Designing an antibody Fv against bacterial thioredoxin

Thioredoxin is a small protein that reduces disulfide bonds in other proteins, and our target is a bacterial form.

Target sequence: MNKSFEDLIRESEQPVLVDFWAEWCGACRMMYPVIRQIAATYKGRLITIKINVDRKPVIATQYQIAGIPTVMLFHRGKVMMRLSGVRSFDALRRELEKHLPLSSV

Starting Fv: VH: QVQLVQSGAEVKKPGASVKLSCKASGYTVTSAVDHWVRQAPGQSLEWLGWILMDYDKIQYSQKFQDRVTITRDTSARTSYMELSSLRSGDTAVYFCARREPDDDDNELAYWGKGTLVTVSS VL: DIQMTQSPDSLAVSLGERATINCKSSQSLSLENTEMNDLAWYQQKPGQPPKVLIYWGSNRASGVPDRFSASGSGTDFTLTISSLQAADVAVYYCHQDYTHPPTFGQGTKVEIK

Here is the predicted structure of the unmutated complex.
Amino acid sequence: MNKSFEDLIRESEQPVLVDFWAEWCGACRMMYPVIRQIAATYKGRLITIKINVDRKPVIATQYQIAGIPTVMLFHRGKVMMRLSGVRSFDALRRELEKHLPLSSV
Amino acid sequence: QVQLVQSGAEVKKPGASVKLSCKASGYTVTSAVDHWVRQAPGQSLEWLGWILMDYDKIQYSQKFQDRVTITRDTSARTSYMELSSLRSGDTAVYFCARREPDDDDNELAYWGKGTLVTVSS
Amino acid sequence: DIQMTQSPDSLAVSLGERATINCKSSQSLSLENTEMNDLAWYQQKPGQPPKVLIYWGSNRASGVPDRFSASGSGTDFTLTISSLQAADVAVYYCHQDYTHPPTFGQGTKVEIK
Repeated sequence: MNKSFEDLIRESEQPVLVDFWAEWCGACRMMYPVIRQIAATYKGRLITIKINVDRKPVIATQYQIAGIPTVMLFHRGKVMMRLSGVRSFDALRRELEKHLPLSSV
Repeated sequence: QVQLVQSGAEVKKPGASVKLSCKASGYTVTSAVDHWVRQAPGQSLEWLGWILMDYDKIQYSQKFQDRVTITRDTSARTSYMELSSLRSGDTAVYFCARREPDDDDNELAYWGKGTLVTVSS
Repeated sequence: DIQMTQSPDSLAVSLGERATINCKSSQSLSLENTEMNDLAWYQQKPGQPPKVLIYWGSNRASGVPDRFSASGSGTDFTLTISSLQAADVAVYYCHQDYTHPPTFGQGTKVEIK
């Protein structure tokens, strides 16, 4: 991972899925196994990271995170997708496939 | 495995303060979250607050926010809870509990053995 | 704050018999469009800290025997011990952290009859 979040988002060849969460958010913590399953499914095609909004408030403000959980997909510095609220694995996967490059099966 | 080692029992008079410690031994991540919870004799568990172990962010119970202070020493893997203006109703066992961000069950998996604080005149 | 109410406050059950504990929350603990409920069950033996038994409404924590099971959704939840053993004598708490502050039920003491 690059030294900063901005470096990662701009420079990564793979899309970057970001899970915005906090300790006080029970729904966010329940998203963790979903994000883990996504990471396993898309290994080599997608980078997944978690941003705790209490640890990184400047990033949360910069991307106008008003509620959590929020999941964002970045590629080459562009926001490709933003979802608010909890999603199942299948729901999140379907949304990701709308924005990811076509892949091998 | 993480073990949470808490400081020893305390006896205090009304109006005093007490500062309790909770040190993690064994492997743990710096991004852990320590919760402080108390249990008066024969009563349920009552949440006091949490602190991020690697950043200055704390949330207190509204009931206790005027009297409780939670702090940390990240390099010592220790959190502290101080309760001021003690009264007899503060007699309880005080627990620390730790949530680590990678735990699959998403619960407070690690608990200290608790510290008894007795407030008596 | 979400209030958690358990029933009964105590129960006595013969060895090998079923123990049933109920918990009701003042608000739904269900996540919309999921079957997930942010409800946990804790066991506390005398002189010990609480230990998690069940998370997310029905999932047994590691090392928890099969005789412990849990069900329910929304606001109504149940913990069952299918065949009570001496080691199960404890106080049991339901717990939510769906919305801060985290709150616990008042506890249910389980004893051998």

The site comprises helix residues G26, A27, R29, M30, Y32, P33, R36 and P57, strand residue N52, and loop residues E23, W24, D54, R55, V86 and R87.

Target residues carry no prefix, while H: and L: mark the antibody's heavy and light chains, each numbered sequentially. Every round is compared with the parent sequence, the best design so far. All structures and effects on binding are computed estimates, and none has been tested by experiment.

1. With H:S31A/H:L52F/L:Y98H, predicted affinity is lower. The substitutions remove a hydroxyl in CDR-H1, add a ring in CDR-H2 and put a smaller ring in CDR-L3. Neither the starting Fv nor this variant settles into a reliable pose, so contacts cannot explain the result.

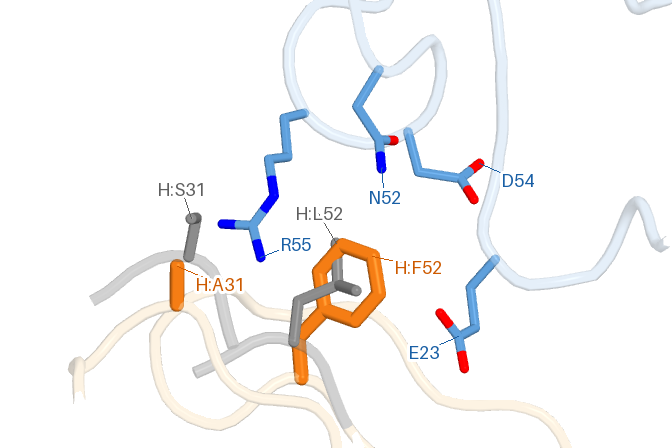
H:L52F and H:S31A near E23, N52, D54 and R55, with old side chains gray, new ones orange and target residues blue. Here and below, any dashes link polar atoms that lie close in one sampled model; only those that persist from model to model count as bonds in the text.

2. L:N37S/L:W56L/L:Y98W scores above the starting Fv and becomes the parent sequence. A credible pose now appears. L:L56 in CDR-L2 lies against M30 and P33, L:W98 covers G26, A27 and M30, and L:S37 in CDR-L1 just grazes M30. Leucine and tryptophan plausibly suit this nonpolar stretch of helix, although no single substitution can be credited.

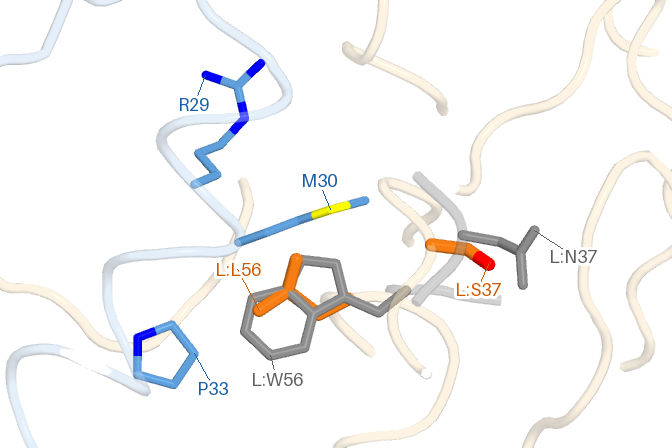
L:W56L and L:N37S with target residues R29, M30 and P33.

3. H:A32E/H:R99Q/H:D102Y is expected to hurt badly, and the pose becomes uncertain. In the parent sequence, H:A32 only brushes R55, while in CDR-H3, H:R99 forms a salt bridge with E23 and the H:D102 backbone hydrogen-bonds to Y32 and R36. Glutamine cannot supply arginine's charge, which is one likely cost.

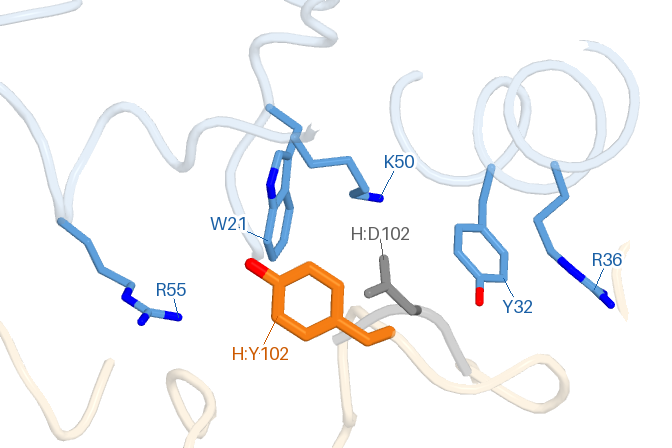
H:D102Y shown with W21, Y32, R36, K50 and R55.

4. Predicted affinity is higher with H:E107V, which is carried forward. This CDR-H3 glutamate makes only marginal contact with R29, and valine has no persistent target contact. Elsewhere, H:H35 gains packing on E23 and H:D102 loses its backbone bond to Y32. The benefit may be indirect, through the shape or charge of the loop.

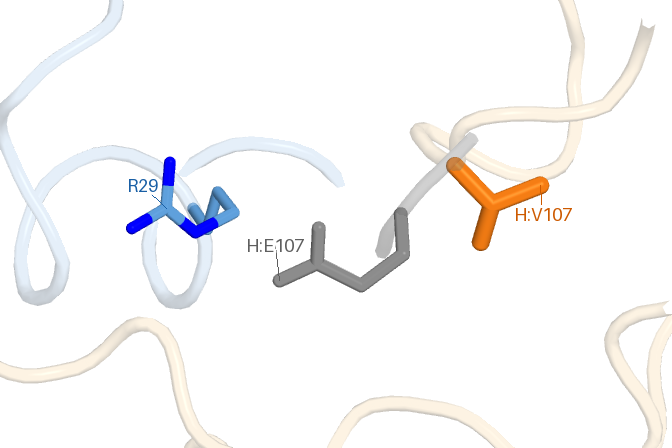
H:E107V beside target residue R29.

5. H:D54W/H:Y55E/H:R99Y scores far below the parent sequence and has no dependable pose. In CDR-H2, H:D54 normally pairs with R55, and H:Y55 rests on the target's D54, R55 and P57. The variant removes that acid, trades the ring for a negative charge beside the target's D54, and gives up the H:R99 bridge to E23. Any of these could contribute.

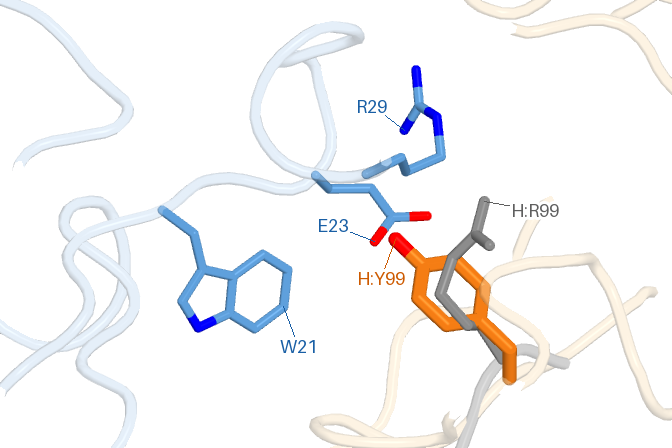
H:R99Y laid onto the parent sequence's pose, with W21, E23 and R29.

6. H:L108F lowers predicted affinity. Neither side chain at this CDR-H3 position holds a contact with the target, yet the neighbors shift. H:P101 moves its backbone hydrogen bond from Y32 to K50 and meets W21, while H:N106 gains packing on R29 and L:L56 loses it. The larger ring seems to disturb the interface from a distance.

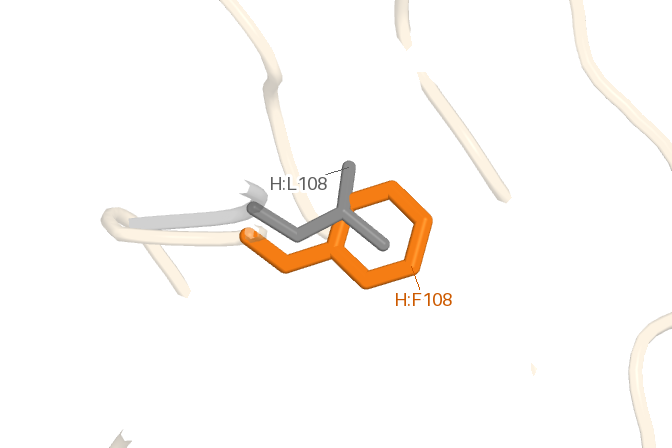
H:L108F, with no target residue close enough to be drawn.

7. H:P101F is expected to hurt. The proline's backbone hydrogen-bonds to Y32, whereas phenylalanine lacks that bond and packs against W21. L:D97 also ends up near the like-charged E23. The aromatic contact apparently fails to repay these costs, and proline's rigidity may help to shape CDR-H3.

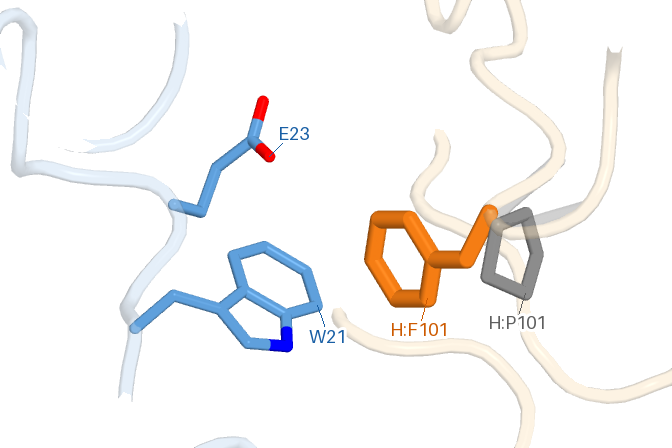
H:P101F with target residues W21 and E23.

8. The pair H:L52W/L:L31I scores below the parent sequence. H:L52 sits against D54 and R55, while tryptophan touches W21 and R55. In CDR-L1, isoleucine keeps leucine's contacts with M30 and V86. H:Y55, H:P101 and H:D102 gain contacts, but H:H35 and H:R99 stop packing on E23, and H:P101 loses its bond to Y32. The bulky indole may be unsettling the fit around E23.

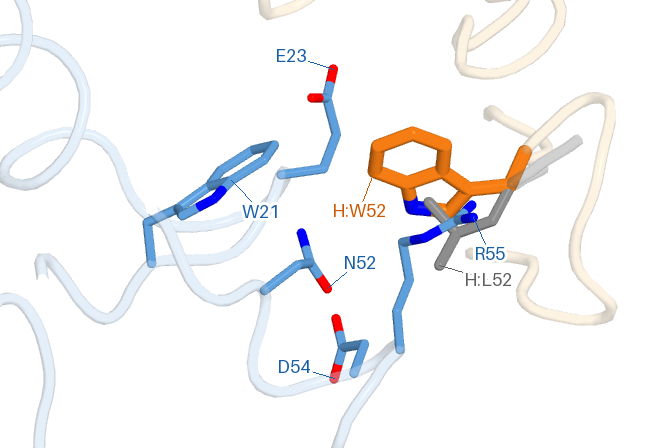
H:L52W among W21, E23, N52, D54 and R55.

9. For H:Y55R/H:D102M/L:D97W, predicted affinity is much lower, and no clear pose remains. H:D102 has only slight contact with Y32 and R36 in the parent sequence, but L:D97 in CDR-L3 holds R29 through packing, a salt bridge and a backbone hydrogen bond. Tryptophan cannot form that salt bridge, and arginine in place of H:Y55 would bring positive charge close to R55.

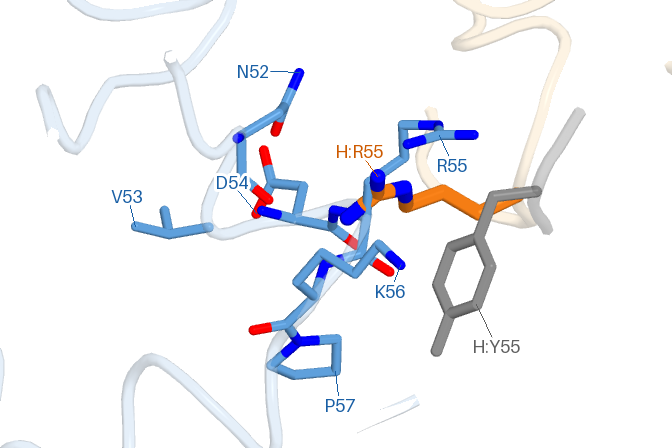
H:Y55R laid onto the parent sequence's pose, with N52, V53, D54, R55, K56 and P57.

10. H:D104P/L:L31A/L:H100Y is expected to help, and all three substitutions are kept. In CDR-H3, a salt bridge and packing with R36 give way to a hydrogen bond from the proline backbone. L:A31 only skims M30, where leucine packed on M30 and V86. L:Y100 in CDR-L3 lacks histidine's steady contact with W24, and H:H35 loses its packing on E23. These contacts do not explain the gain, though proline may stiffen the loop usefully.

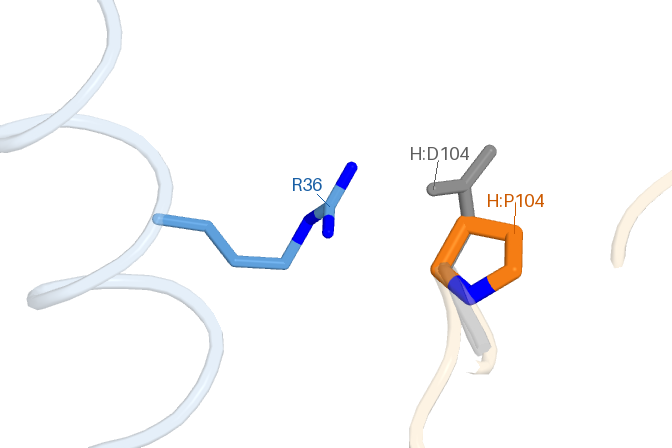
H:D104P next to target residue R36.

11. Predicted affinity is lower for H:N106Y/L:L29V/L:S37D. H:N106 in CDR-H3 packs on Y32, and tyrosine extends this to W21 and R29 while hydrogen-bonding to E23. Both CDR-L1 positions remain at the fringe of M30. The added contacts leave the loss unexplained, but crowding by tyrosine or an acid beside nonpolar M30 are possibilities.

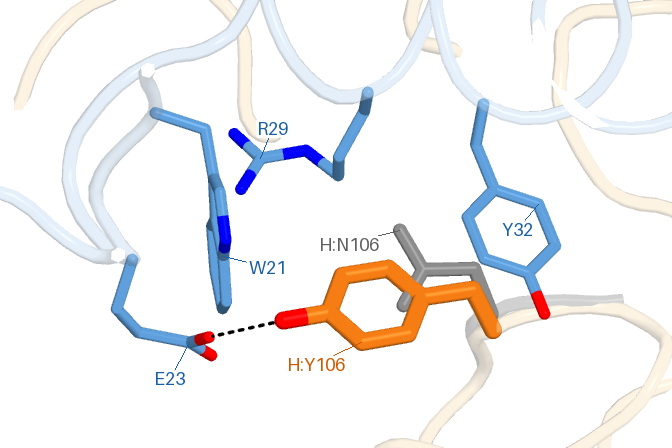
H:N106Y surrounded by W21, E23, R29 and Y32.

12. H:L52I/H:D54N/L:S30T scores well below the parent sequence. Isoleucine gives up leucine's packing on R55 and only brushes N52 and D54. Asparagine reduces the H:D54 salt bridge and packing with R55 to a neutral hydrogen bond. In CDR-L1, threonine loses serine's faint touch on M30, although L:A31 gains packing there and L:M36 reaches V34. A looser hold on R55 is the likeliest cause.

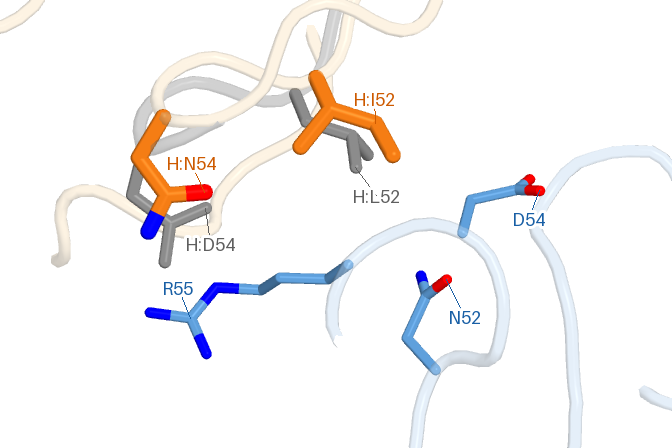
H:L52I and H:D54N with the target's N52, D54 and R55.

13. H:R99F/L:D38E brings a large drop in predicted affinity and leaves the pose unresolved. Phenylalanine cannot pair with E23 as arginine does. L:D38 in CDR-L1 packs against R29 and forms a salt bridge with it, and glutamate keeps the charge but may be too long for that geometry. The two effects cannot be separated here.

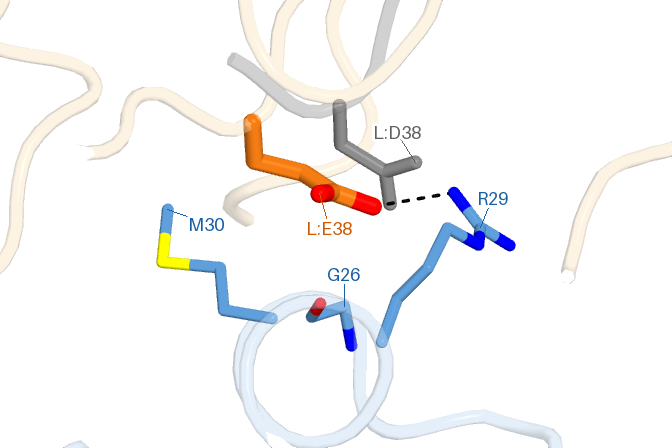
L:D38E near G26, R29 and M30.

14. H:K57D/L:L56E/L:D97N is expected to hurt severely, with no trustworthy pose. H:K57 in CDR-H2 forms a salt bridge with the target's D54, so aspartate would turn attraction into repulsion. Glutamate puts a charge where L:L56 lies on R29, M30 and P33, and asparagine removes the charge that L:D97 offers R29. Each is a plausible liability.

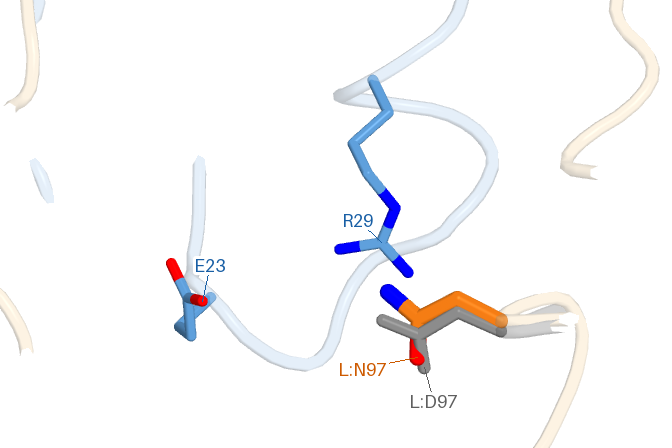
L:D97N laid onto the parent sequence's pose, with E23 and R29.

15. With H:S31E/L:M36K, predicted affinity is higher, and both substitutions are retained. Serine in CDR-H1 hardly reaches R55, whereas glutamate packs against it and hydrogen-bonds to it through the backbone. Lysine in CDR-L1 loosens methionine's contact with M30, but L:T34 now packs there. H:H35 gains packing on E23 and H:L52 on D54, while H:W50 leaves W24. Fuller engagement of R55 may account for the gain, though neither substitution is tested alone.

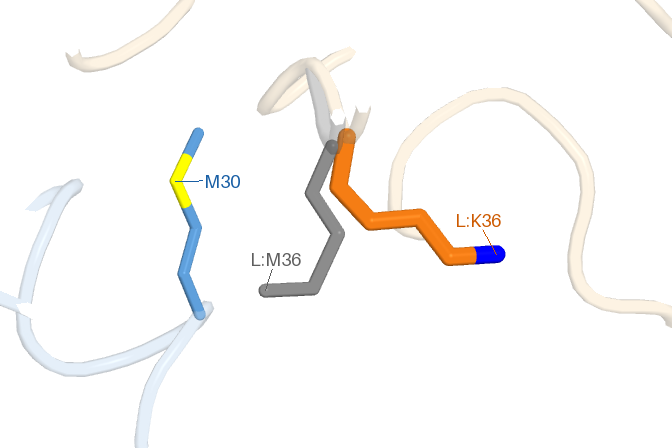
L:M36K beside target residue M30.

The best design overall comes from round 15 and carries H:S31E/H:D104P/H:E107V and L:L31A/L:M36K/L:N37S/L:W56L/L:Y98W/L:H100Y. It scores far above the starting Fv, and its interface is modeled with confidence.

Final Fv: VH: QVQLVQSGAEVKKPGASVKLSCKASGYTVTEAVDHWVRQAPGQSLEWLGWILMDYDKIQYSQKFQDRVTITRDTSARTSYMELSSLRSGDTAVYFCARREPDDPDNVLAYWGKGTLVTVSS VL: DIQMTQSPDSLAVSLGERATINCKSSQSLSAENTEKSDLAWYQQKPGQPPKVLIYLGSNRASGVPDRFSASGSGTDFTLTISSLQAADVAVYYCHQDWTYPPTFGQGTKVEIK

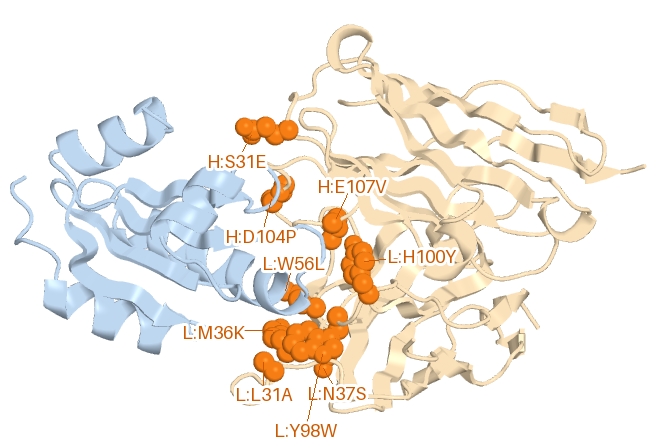
The whole final complex, with the target pale blue, the binder pale orange and side chains that differ from the start as orange spheres.

The predictions favor a binder that matches the target's charges. E23 takes a base at H:R99, despite the nearby R29, supported by a hydrogen bond from H:H35 and packing from H:V33 and H:W50. R29 takes short acids at L:D38 and L:D97. The target's D54 and R55 pair with H:K57 and H:D54, respectively, with leucine at H:L52, an aromatic ring at H:Y55 and glutamate at H:E31 packed around them.

On the helix from G26 to P33, the models favor nonpolar cover from L:L56 and L:W98, with L:T34 also on M30. At the edges, L:A31 and L:N33 meet V86, L:Y100 rests on W24 in the final model, and H:N106 and the H:D103 backbone engage Y32.

The predictions argue against removing or reversing the charges that pair with E23, R29, D54 and R55, although that evidence comes from combined substitutions. Every variant that replaces H:R99 loses its pose, and every one that replaces H:L52 scores lower. Phenylalanine at H:P101 or H:L108 is disfavored even on its own, and in these models extra bulk or extra contact is no guarantee of higher affinity.